The target was a bacterial enzyme of the 4-oxalocrotonate tautomerase family.

Target sequence: MPFVNLKLVKGQTTSEQKKLIIEGITDLIVNIMGRDRNFTVITIDELEKDQWAIGGETFDHLSFEKRIVSFVNIKVSKGTTNPNEMERMMKATKELMISILGTCDETSYFIIDELNPDGWGFDGMSMSERNKG

Starting nanobody, numbered sequentially along the chain: DVQLVESGGGLVQAGGSLRLSCAASGFTSDSSMMYWGRQAPGKGREWVSGILLVIGRTYYASSVKGRFTISRDNAKNTLYLQMNNLKPEDTALYYCATVLETPDPGGRLKQYWGQGTQVTVSS

This is the structural model for those sequences.
């Protein structure tokens, strides 16, 4: 039941590239992390050049063409992942981004964010309540 | 050394078919993905088709879906692109590519590609 935040810089990716990234990340989550495809949700936020900074510099000064950046945050319930699948997800996602975008800046963070099951849910019910079957 | 060598290009009439091959050497099948790209004269590189090797899933750009089929022979370490119902807009230099860890300490991921094979589709 993962929820994914994907952040990009506006103008660095095309609509076709975003579609391929969505498909690829979804497939990786389903096949590496064993999640339900129908409840894997991805949202994309595109930030303006002055809203993304590396080392205190925004893309008004950073190389927009050479520094292709992304941020991926995957939210899951605590205790539903393991170190092996986390490492596999991080490597495979970076490889996917490079193959689609031609490069992927080394400062592109990837987070698996393990949430307390009481504190998140879908369709109006916490993950804790759903687990009480 | 990593080497990717494409072959199988040529001149073909619209509606025809070609099969491209990419012989890969100098690495094992450690990559998560192998793919085909193309570059038409005076244009940027365009992603065409890829395989996510970790799960065996294939992906296609919308412009080629239904006409092109990507496949891989692990025993021969060869990537293929079967191109059917070719159109003049498919004319391009076709190259295969992969992403591998560099041999440097710290092991960064880098993209590698071959020199390409020319496909020319006449009307």
């Amino acid at each position: 039941m993962p929820f994914v935040n994907l952040k990009l810089v506006k103008g660095q990716t095309t609509s076709e590239q975003k579609k391929l990234i969505i498909e690829g990340i979804t497939d990786l989550i389903v096949n590496i992390m064993g999640r339900d495809r129908n409840f894997t949700v991805i949202t994309i936020d595109e930030l303006e050049k002055d809203q993304w900074a590396i080392g205190g510099e925004t893309f008004d000064h950073l190389s927009f063409e050479k520094r292709i950046v992304s941020f991926v945050n995957i939210k899951v319930s605590k205790g539903t992942t393991n170190p092996n699948e986390m490492e596999r997800m991080m490597k495979a996602t970076k490889e996917l981004m490079i193959s689609i975008l031609g490069t992927c800046d080394e400062t592109s963070y990837f987070i698996i964010d393990e949430l307390n099951p009481d504190g998140w849910g879908f369709d109006g019910m916490s993950m804790s309540e759903r687990n009480k079957g | 050394d990593v080497q990717l060598v494409e072959s199988g290009g040529g001149l073909v009439q619209a509606g025809g078919s070609l099969r491209l091959s990419c012989a890969a050497s100098g690495f094992t099948s450690d990559s998560s993905m192998m793919y085909w790209g193309r570059q038409a004269p005076g244009k940027g590189r365009e992603w065409v088709s890829g395989i996510l090797l970790v799960i065996g899933r294939t992906y296609y750009a919308s412009s080629v879906k239904g006409r092109f089929t990507i496949s891989r022979d692990n025993a021969k370490n060869t990537l293929y692109l079967q191109m059917n119902n070719l159109k003049p807009e498919d004319t391009a230099l076709y190259y295969c590519a992969t992403v591998l860890e560099t041999p440097d300490p710290g092991g960064r991921l880098k993209q590698y590609w071959g020199q390409g094979t020319q496909v020319t589709v006449s009307s």

All structures, and all verdicts on whether binding rose, fell or held, were computed rather than measured.

The first trial put glycine in place of Met33, a residue in the nanobody's CDR1 loop that rested against target Leu96 and Ser99. The result was a large predicted loss, and the starting design remained the parent. No reliable binding pose emerged. Glycine has no side chain, so the mutation probably removed useful packing and may also have loosened the loop.

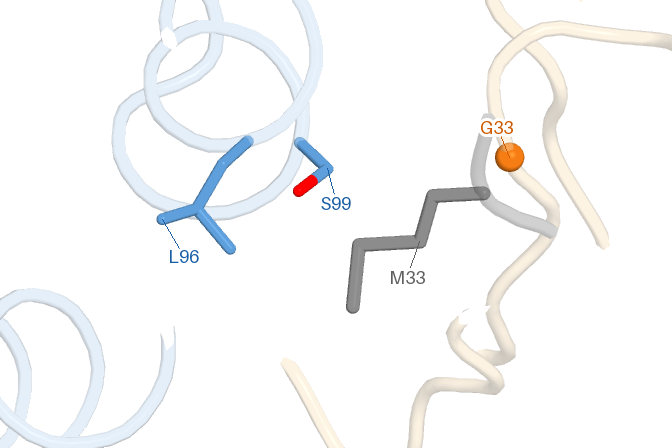
Glycine in place of Met33, laid onto the parent's pose beside target Leu96 and Ser99, with the old side chain gray, the new residue orange and the target blue. Only one of the repeated predictions is pictured each time, with dashes for its possible hydrogen bonds; the text counts only contacts that most of the models share.

The second trial combined threonine in place of Ile55 in CDR2 with leucine in place of Val99 in CDR3. Ile55 had touched target Asp27 and Asn31, and Val99 target Glu95 and Ile98. A large loss was predicted, and the pair was dropped. The variant could not be placed with confidence. Either the smaller, more polar threonine or the longer leucine could have spoiled the fit.

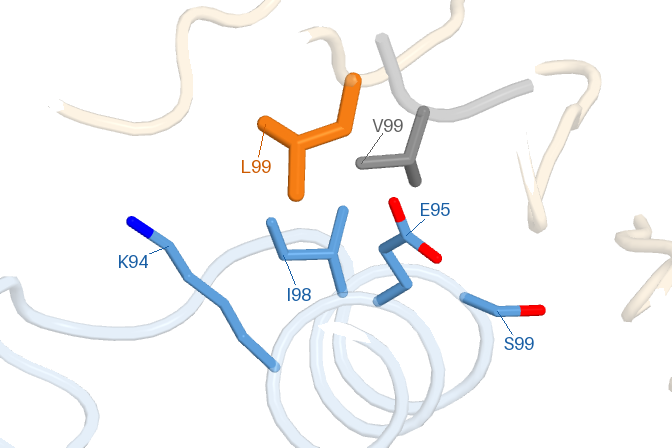
Leucine in place of Val99, with target Lys94, Glu95, Ile98 and Ser99.

Next came leucine in place of Ser31, which only grazed target Glu95, and valine in place of Leu109, which lay against target Lys94 and Glu95. Together they gave a predicted loss and were set aside. The pose was uncertain. Valine may have been too short to preserve the packing at position 109, but neither mutation was tested alone.

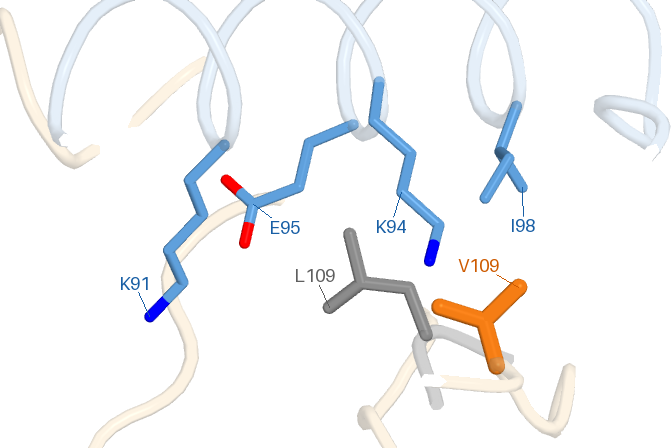
Valine in place of Leu109, with target Lys91, Lys94, Glu95 and Ile98.

The fourth trial put valine in place of Thr102, a CDR3 residue with no lasting target contact. Predicted binding was essentially unchanged, and the parent was retained. Valine also stayed clear of the target, which probably explained the tolerance, although nanobody Arg108 lost its salt bridge to target Glu106.

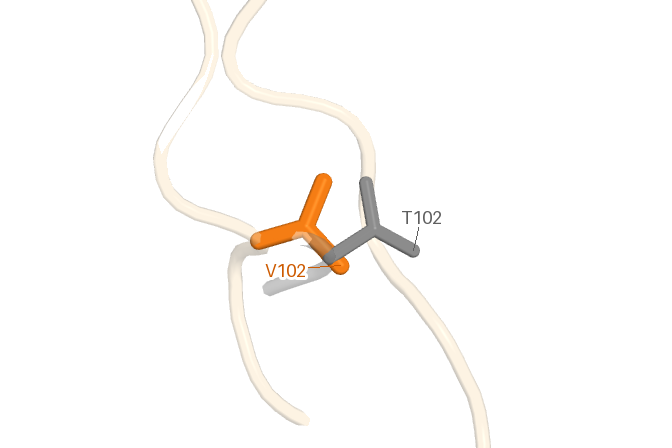
Valine in place of Thr102, with no target residue near enough to be drawn.

In the fifth trial, tyrosine in place of Ser32 accompanied histidine in place of Val99. The serine had touched target Ala92 and hydrogen-bonded to target Glu95, while the valine had met target Glu95 and Ile98. The pair was discarded after a large predicted loss. No dependable pose was found, perhaps because rings were hard to accommodate where two small side chains had sat.

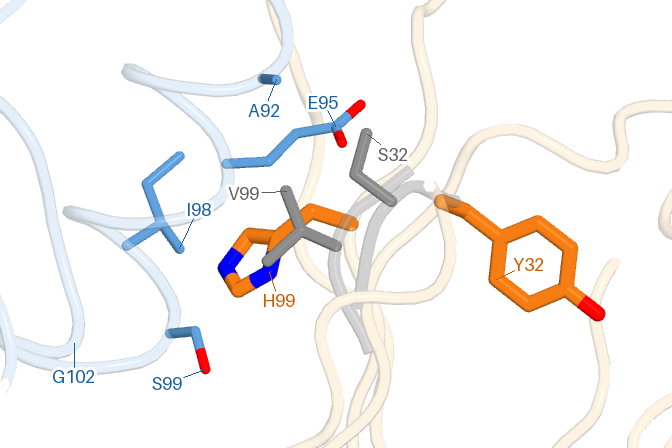
Histidine in place of Val99 and tyrosine in place of Ser32, near target Ala92, Glu95, Ile98 and Ser99.

The sixth trial used threonine in place of Arg57 and phenylalanine in place of Val99. Arg57 had formed a salt bridge with target Asp27 while lying near the like charge of target Arg37; Val99 had rested on target Glu95 and Ile98. A predicted loss left the parent unchanged. Thr57 touched target Asp27 without a charge to pair with it, and Phe99 kept the valine's partners while adding target Ser99. Elsewhere, nanobody Ile55 parted from target Asp27, and nanobody Gln111 from target Ile98. The missing charge or a shift caused by the bulky ring could have been responsible.

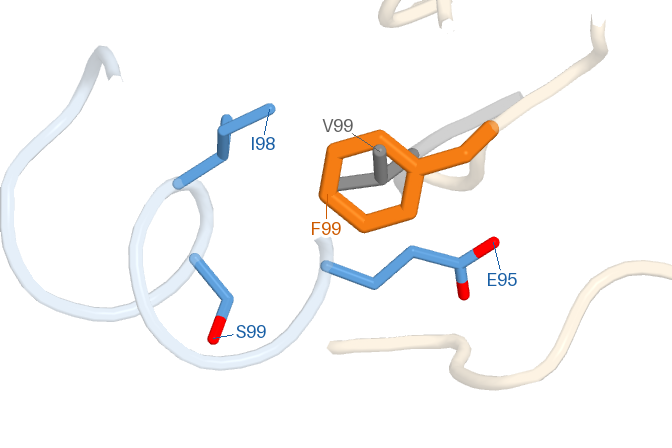
Phenylalanine in place of Val99, with target Glu95, Ile98 and Ser99.

The seventh trial altered the same salt bridge and packing site, with asparagine in place of Arg57 and arginine in place of Val99. The predicted loss was large, and neither mutation was kept. There was no trustworthy pose to inspect. Arginine might in principle have paired with target Glu95, but any such benefit was apparently outweighed by its bulk or by the change at position 57.

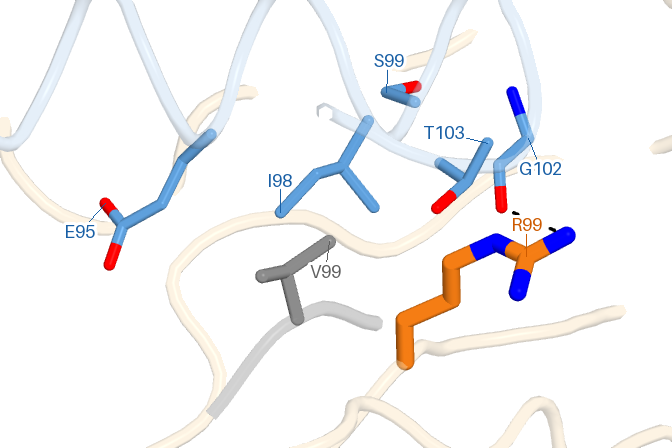
Arginine in place of Val99, with target Glu95, Ile98, Ser99, Gly102 and Thr103.

The eighth trial introduced leucine in place of Tyr35, which leaned on target Ser99, and lysine in place of Gln111, which leaned on target Ile98. This variant was rejected with a large predicted loss. Its position on the target was unresolved. Removing an aromatic ring and setting a charge beside a hydrophobic residue were both plausible costs.

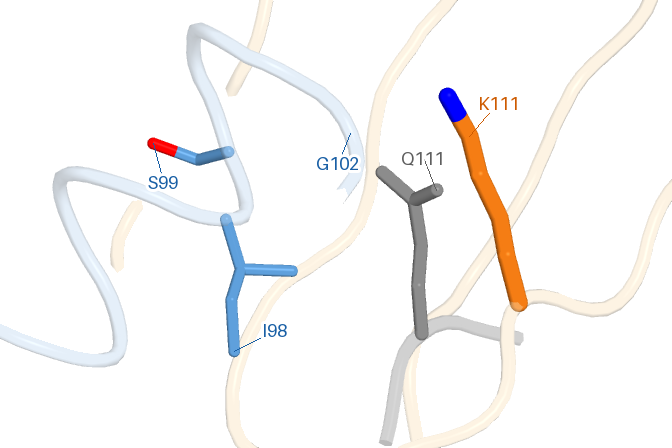
Lysine in place of Gln111, with target Ile98, Ser99 and Gly102.

The ninth trial put threonine in place of Met33, the neighbor of target Leu96 and Ser99. A loss was predicted, milder than with glycine, and methionine stayed. Although the pose was again uncertain, the comparison suggested that a short side chain supplied only part of the packing that methionine offered.

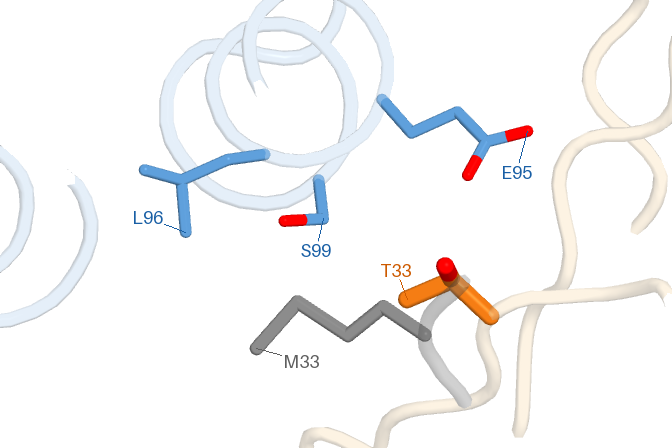
Threonine in place of Met33, laid onto the parent's pose beside target Glu95, Leu96 and Ser99.

The tenth trial paired methionine in place of Leu52 with leucine in place of Gln111. The old residues had touched target Leu28 and Ile98, respectively. A predicted gain made this variant the new parent. Met52 reached target Gly24 and Leu96 as well as Leu28, and Leu111 settled against target Gly102. Nanobody Ser32 gave up its contact with target Ala92 and its backbone hydrogen bond to target Glu95. Better hydrophobic packing probably outweighed those costs, though the credit could not be divided between the mutations.

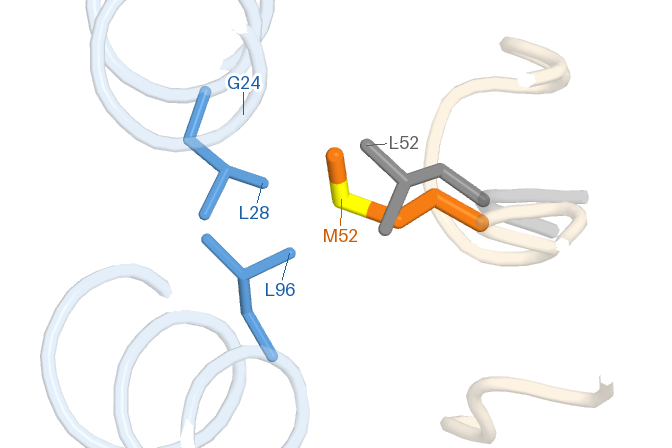
Methionine in place of Leu52, with target Gly24, Leu28 and Leu96.

The eleventh trial tested phenylalanine in place of Met52, which now spanned target Gly24, Leu28 and Leu96. It brought a predicted loss, so Met52 was retained. The ring touched the same three residues, and the contacts gave no clear explanation: nanobody Arg57 lost some packing, while Glu101 and Leu111 gained some. A flexible chain may simply have fitted this patch better than a rigid ring.

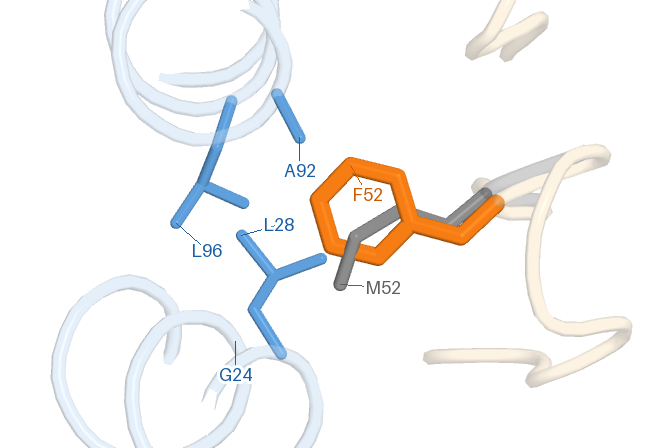
Phenylalanine in place of Met52, with target Gly24, Leu28, Ala92 and Leu96.

The twelfth trial put aspartate in place of Gly56 and arginine in place of Gly106. Neither glycine had made a persistent contact with the target. The outcome was a predicted gain, and both mutations passed into the parent. Nanobody Arg106 formed a salt bridge with target Glu106, whereas Asp56 found no stable partner. Nanobody Glu101 also gained packing against target Lys91, and nanobody Lys65 approached the like charge of target Lys19. The new salt bridge was a plausible contributor, but its effect was not isolated.

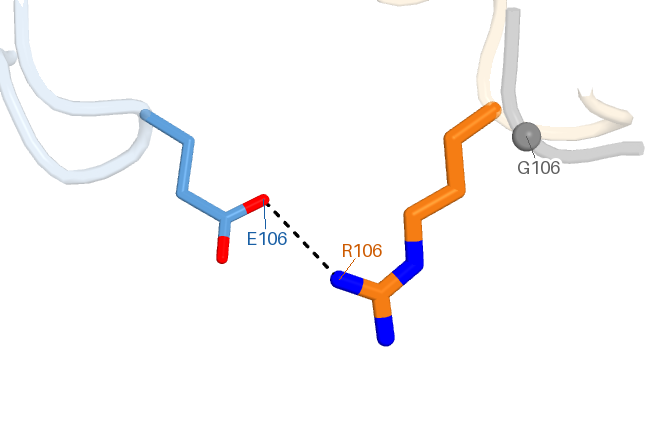
Arginine in place of the nanobody's Gly106, with the target's Glu106.

The thirteenth trial examined histidine in place of Tyr35, which lay against target Ser99 and hydrogen-bonded to its backbone. This single mutation produced a predicted gain and was carried forward. His35 both touched and hydrogen-bonded to the same serine. Nanobody Met33 gained contacts with target Glu95 and Leu96, and nanobody Arg57 with target Asp27, although nanobody Glu101 lost its packing against target Lys91. The smaller polar ring probably let its neighbors sit closer while preserving a hydrogen bond.

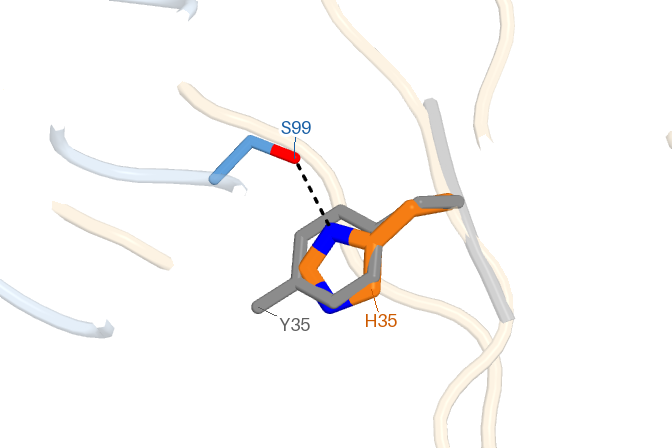
Histidine in place of Tyr35, with target Ser99.

In the fourteenth trial, tryptophan in place of Val54 joined tyrosine in place of Val99. Val54 had only brushed target Leu28, Ile32 and Ala92, while Val99 sat against target Glu95, Ile98 and Ser99. A large predicted loss followed, and the parent stood. Trp54 reached target Arg88 and Lys91. Tyr99 hydrogen-bonded to the backbone of target Ile98 but no longer touched target Glu95, and nanobody Leu109 lost target Lys91. The new contacts perhaps failed to repay the cost of accommodating two large rings.

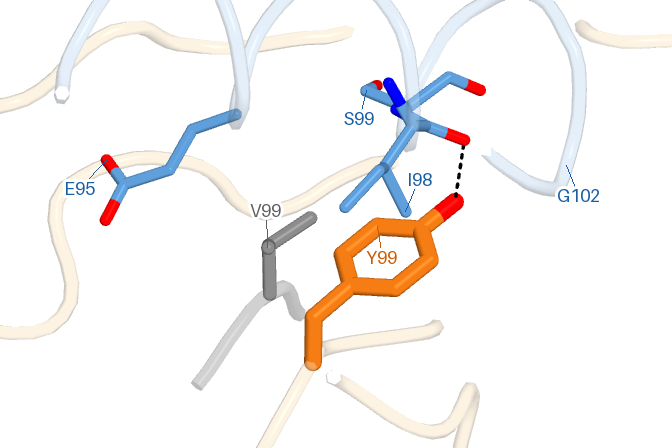
Tyrosine in place of Val99, with target Glu95, Ile98, Ser99 and Gly102.

The fifteenth trial put phenylalanine in place of Met33, which by then touched target Glu95, Leu96 and Ser99. Predicted binding held about level, and the parent kept methionine. Phenylalanine preserved all three contacts. Taken with glycine and threonine, it suggested that this site needed hydrophobic bulk more than a particular shape.

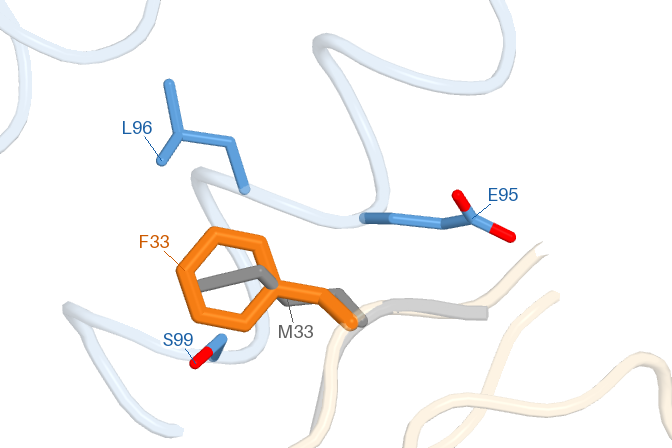
Phenylalanine in place of Met33, with target Glu95, Leu96 and Ser99.

The sixteenth trial used tyrosine in place of His35 and leucine in place of Met52, both as in the starting sequence. His35 had hydrogen-bonded to target Ser99, and Met52 had covered target Gly24 and Leu28. The double reversion caused a large predicted loss and was not adopted. Tyr35 touched target Ser99 without a hydrogen bond, and Leu52 met target Leu28 and Leu96 but missed Gly24. Nanobody Arg106 lost its salt bridge, and nanobody Val99 and Leu109 lost some packing, suggesting that the two mutations together changed how CDR3 was seated.

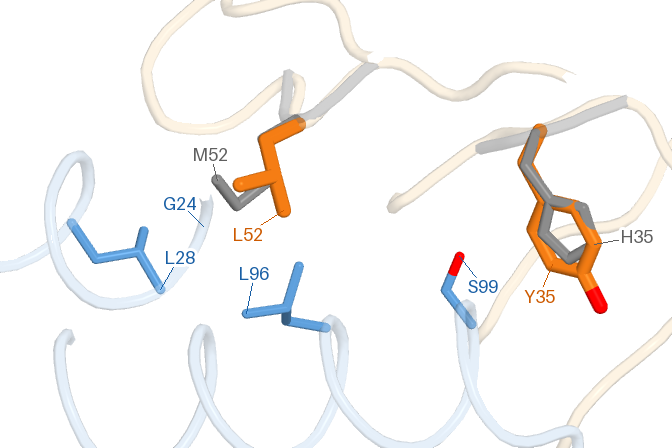
Leucine in place of Met52 and tyrosine in place of His35, with target Gly24, Leu28, Leu96 and Ser99.

The best design was therefore that of the thirteenth trial. With the new residues His35, Met52, Asp56, Arg106 and Leu111, it showed a large predicted gain over the start and a confidently modelled interface.

Final sequence: DVQLVESGGGLVQAGGSLRLSCAASGFTSDSSMMHWGRQAPGKGREWVSGIMLVIDRTYYASSVKGRFTISRDNAKNTLYLQMNNLKPEDTALYYCATVLETPDPRGRLKLYWGQGTQVTVSS

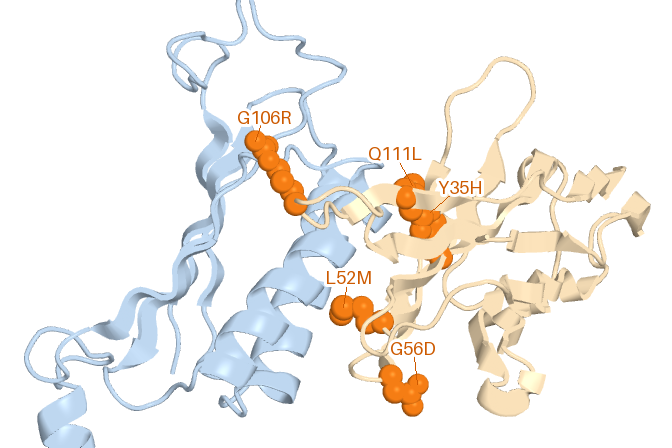
The final complex, with the target pale blue, the nanobody pale orange and the side chains that differ from the start as orange spheres.

Overall, the predictions favored close packing against the target's helices, supported by polar contacts. Around target Glu95 to Ser99, they preferred a nanobody with a large hydrophobic residue at position 33, a compact hydrogen-bonding histidine at 35 and valine at 99. Flexible Met52 against target Gly24 and Leu28 was favored together with Leu111 against target Ile98 and Gly102. Complementary charges completed the model, with nanobody Arg106 and Arg108 pairing with target Glu106, and nanobody Glu101 with target Lys91. Nanobody Ile55, Arg57 and Leu109 supplied further packing, while Trp47, Tyr59 and Ser62 made contacts that were never tested by mutation.

The predictions disfavored small residues at nanobody position 33 and phenylalanine at 52. Every larger replacement for Val99 also accompanied a predicted loss, although each came with a second mutation, so keeping that side chain small remained a cautious inference.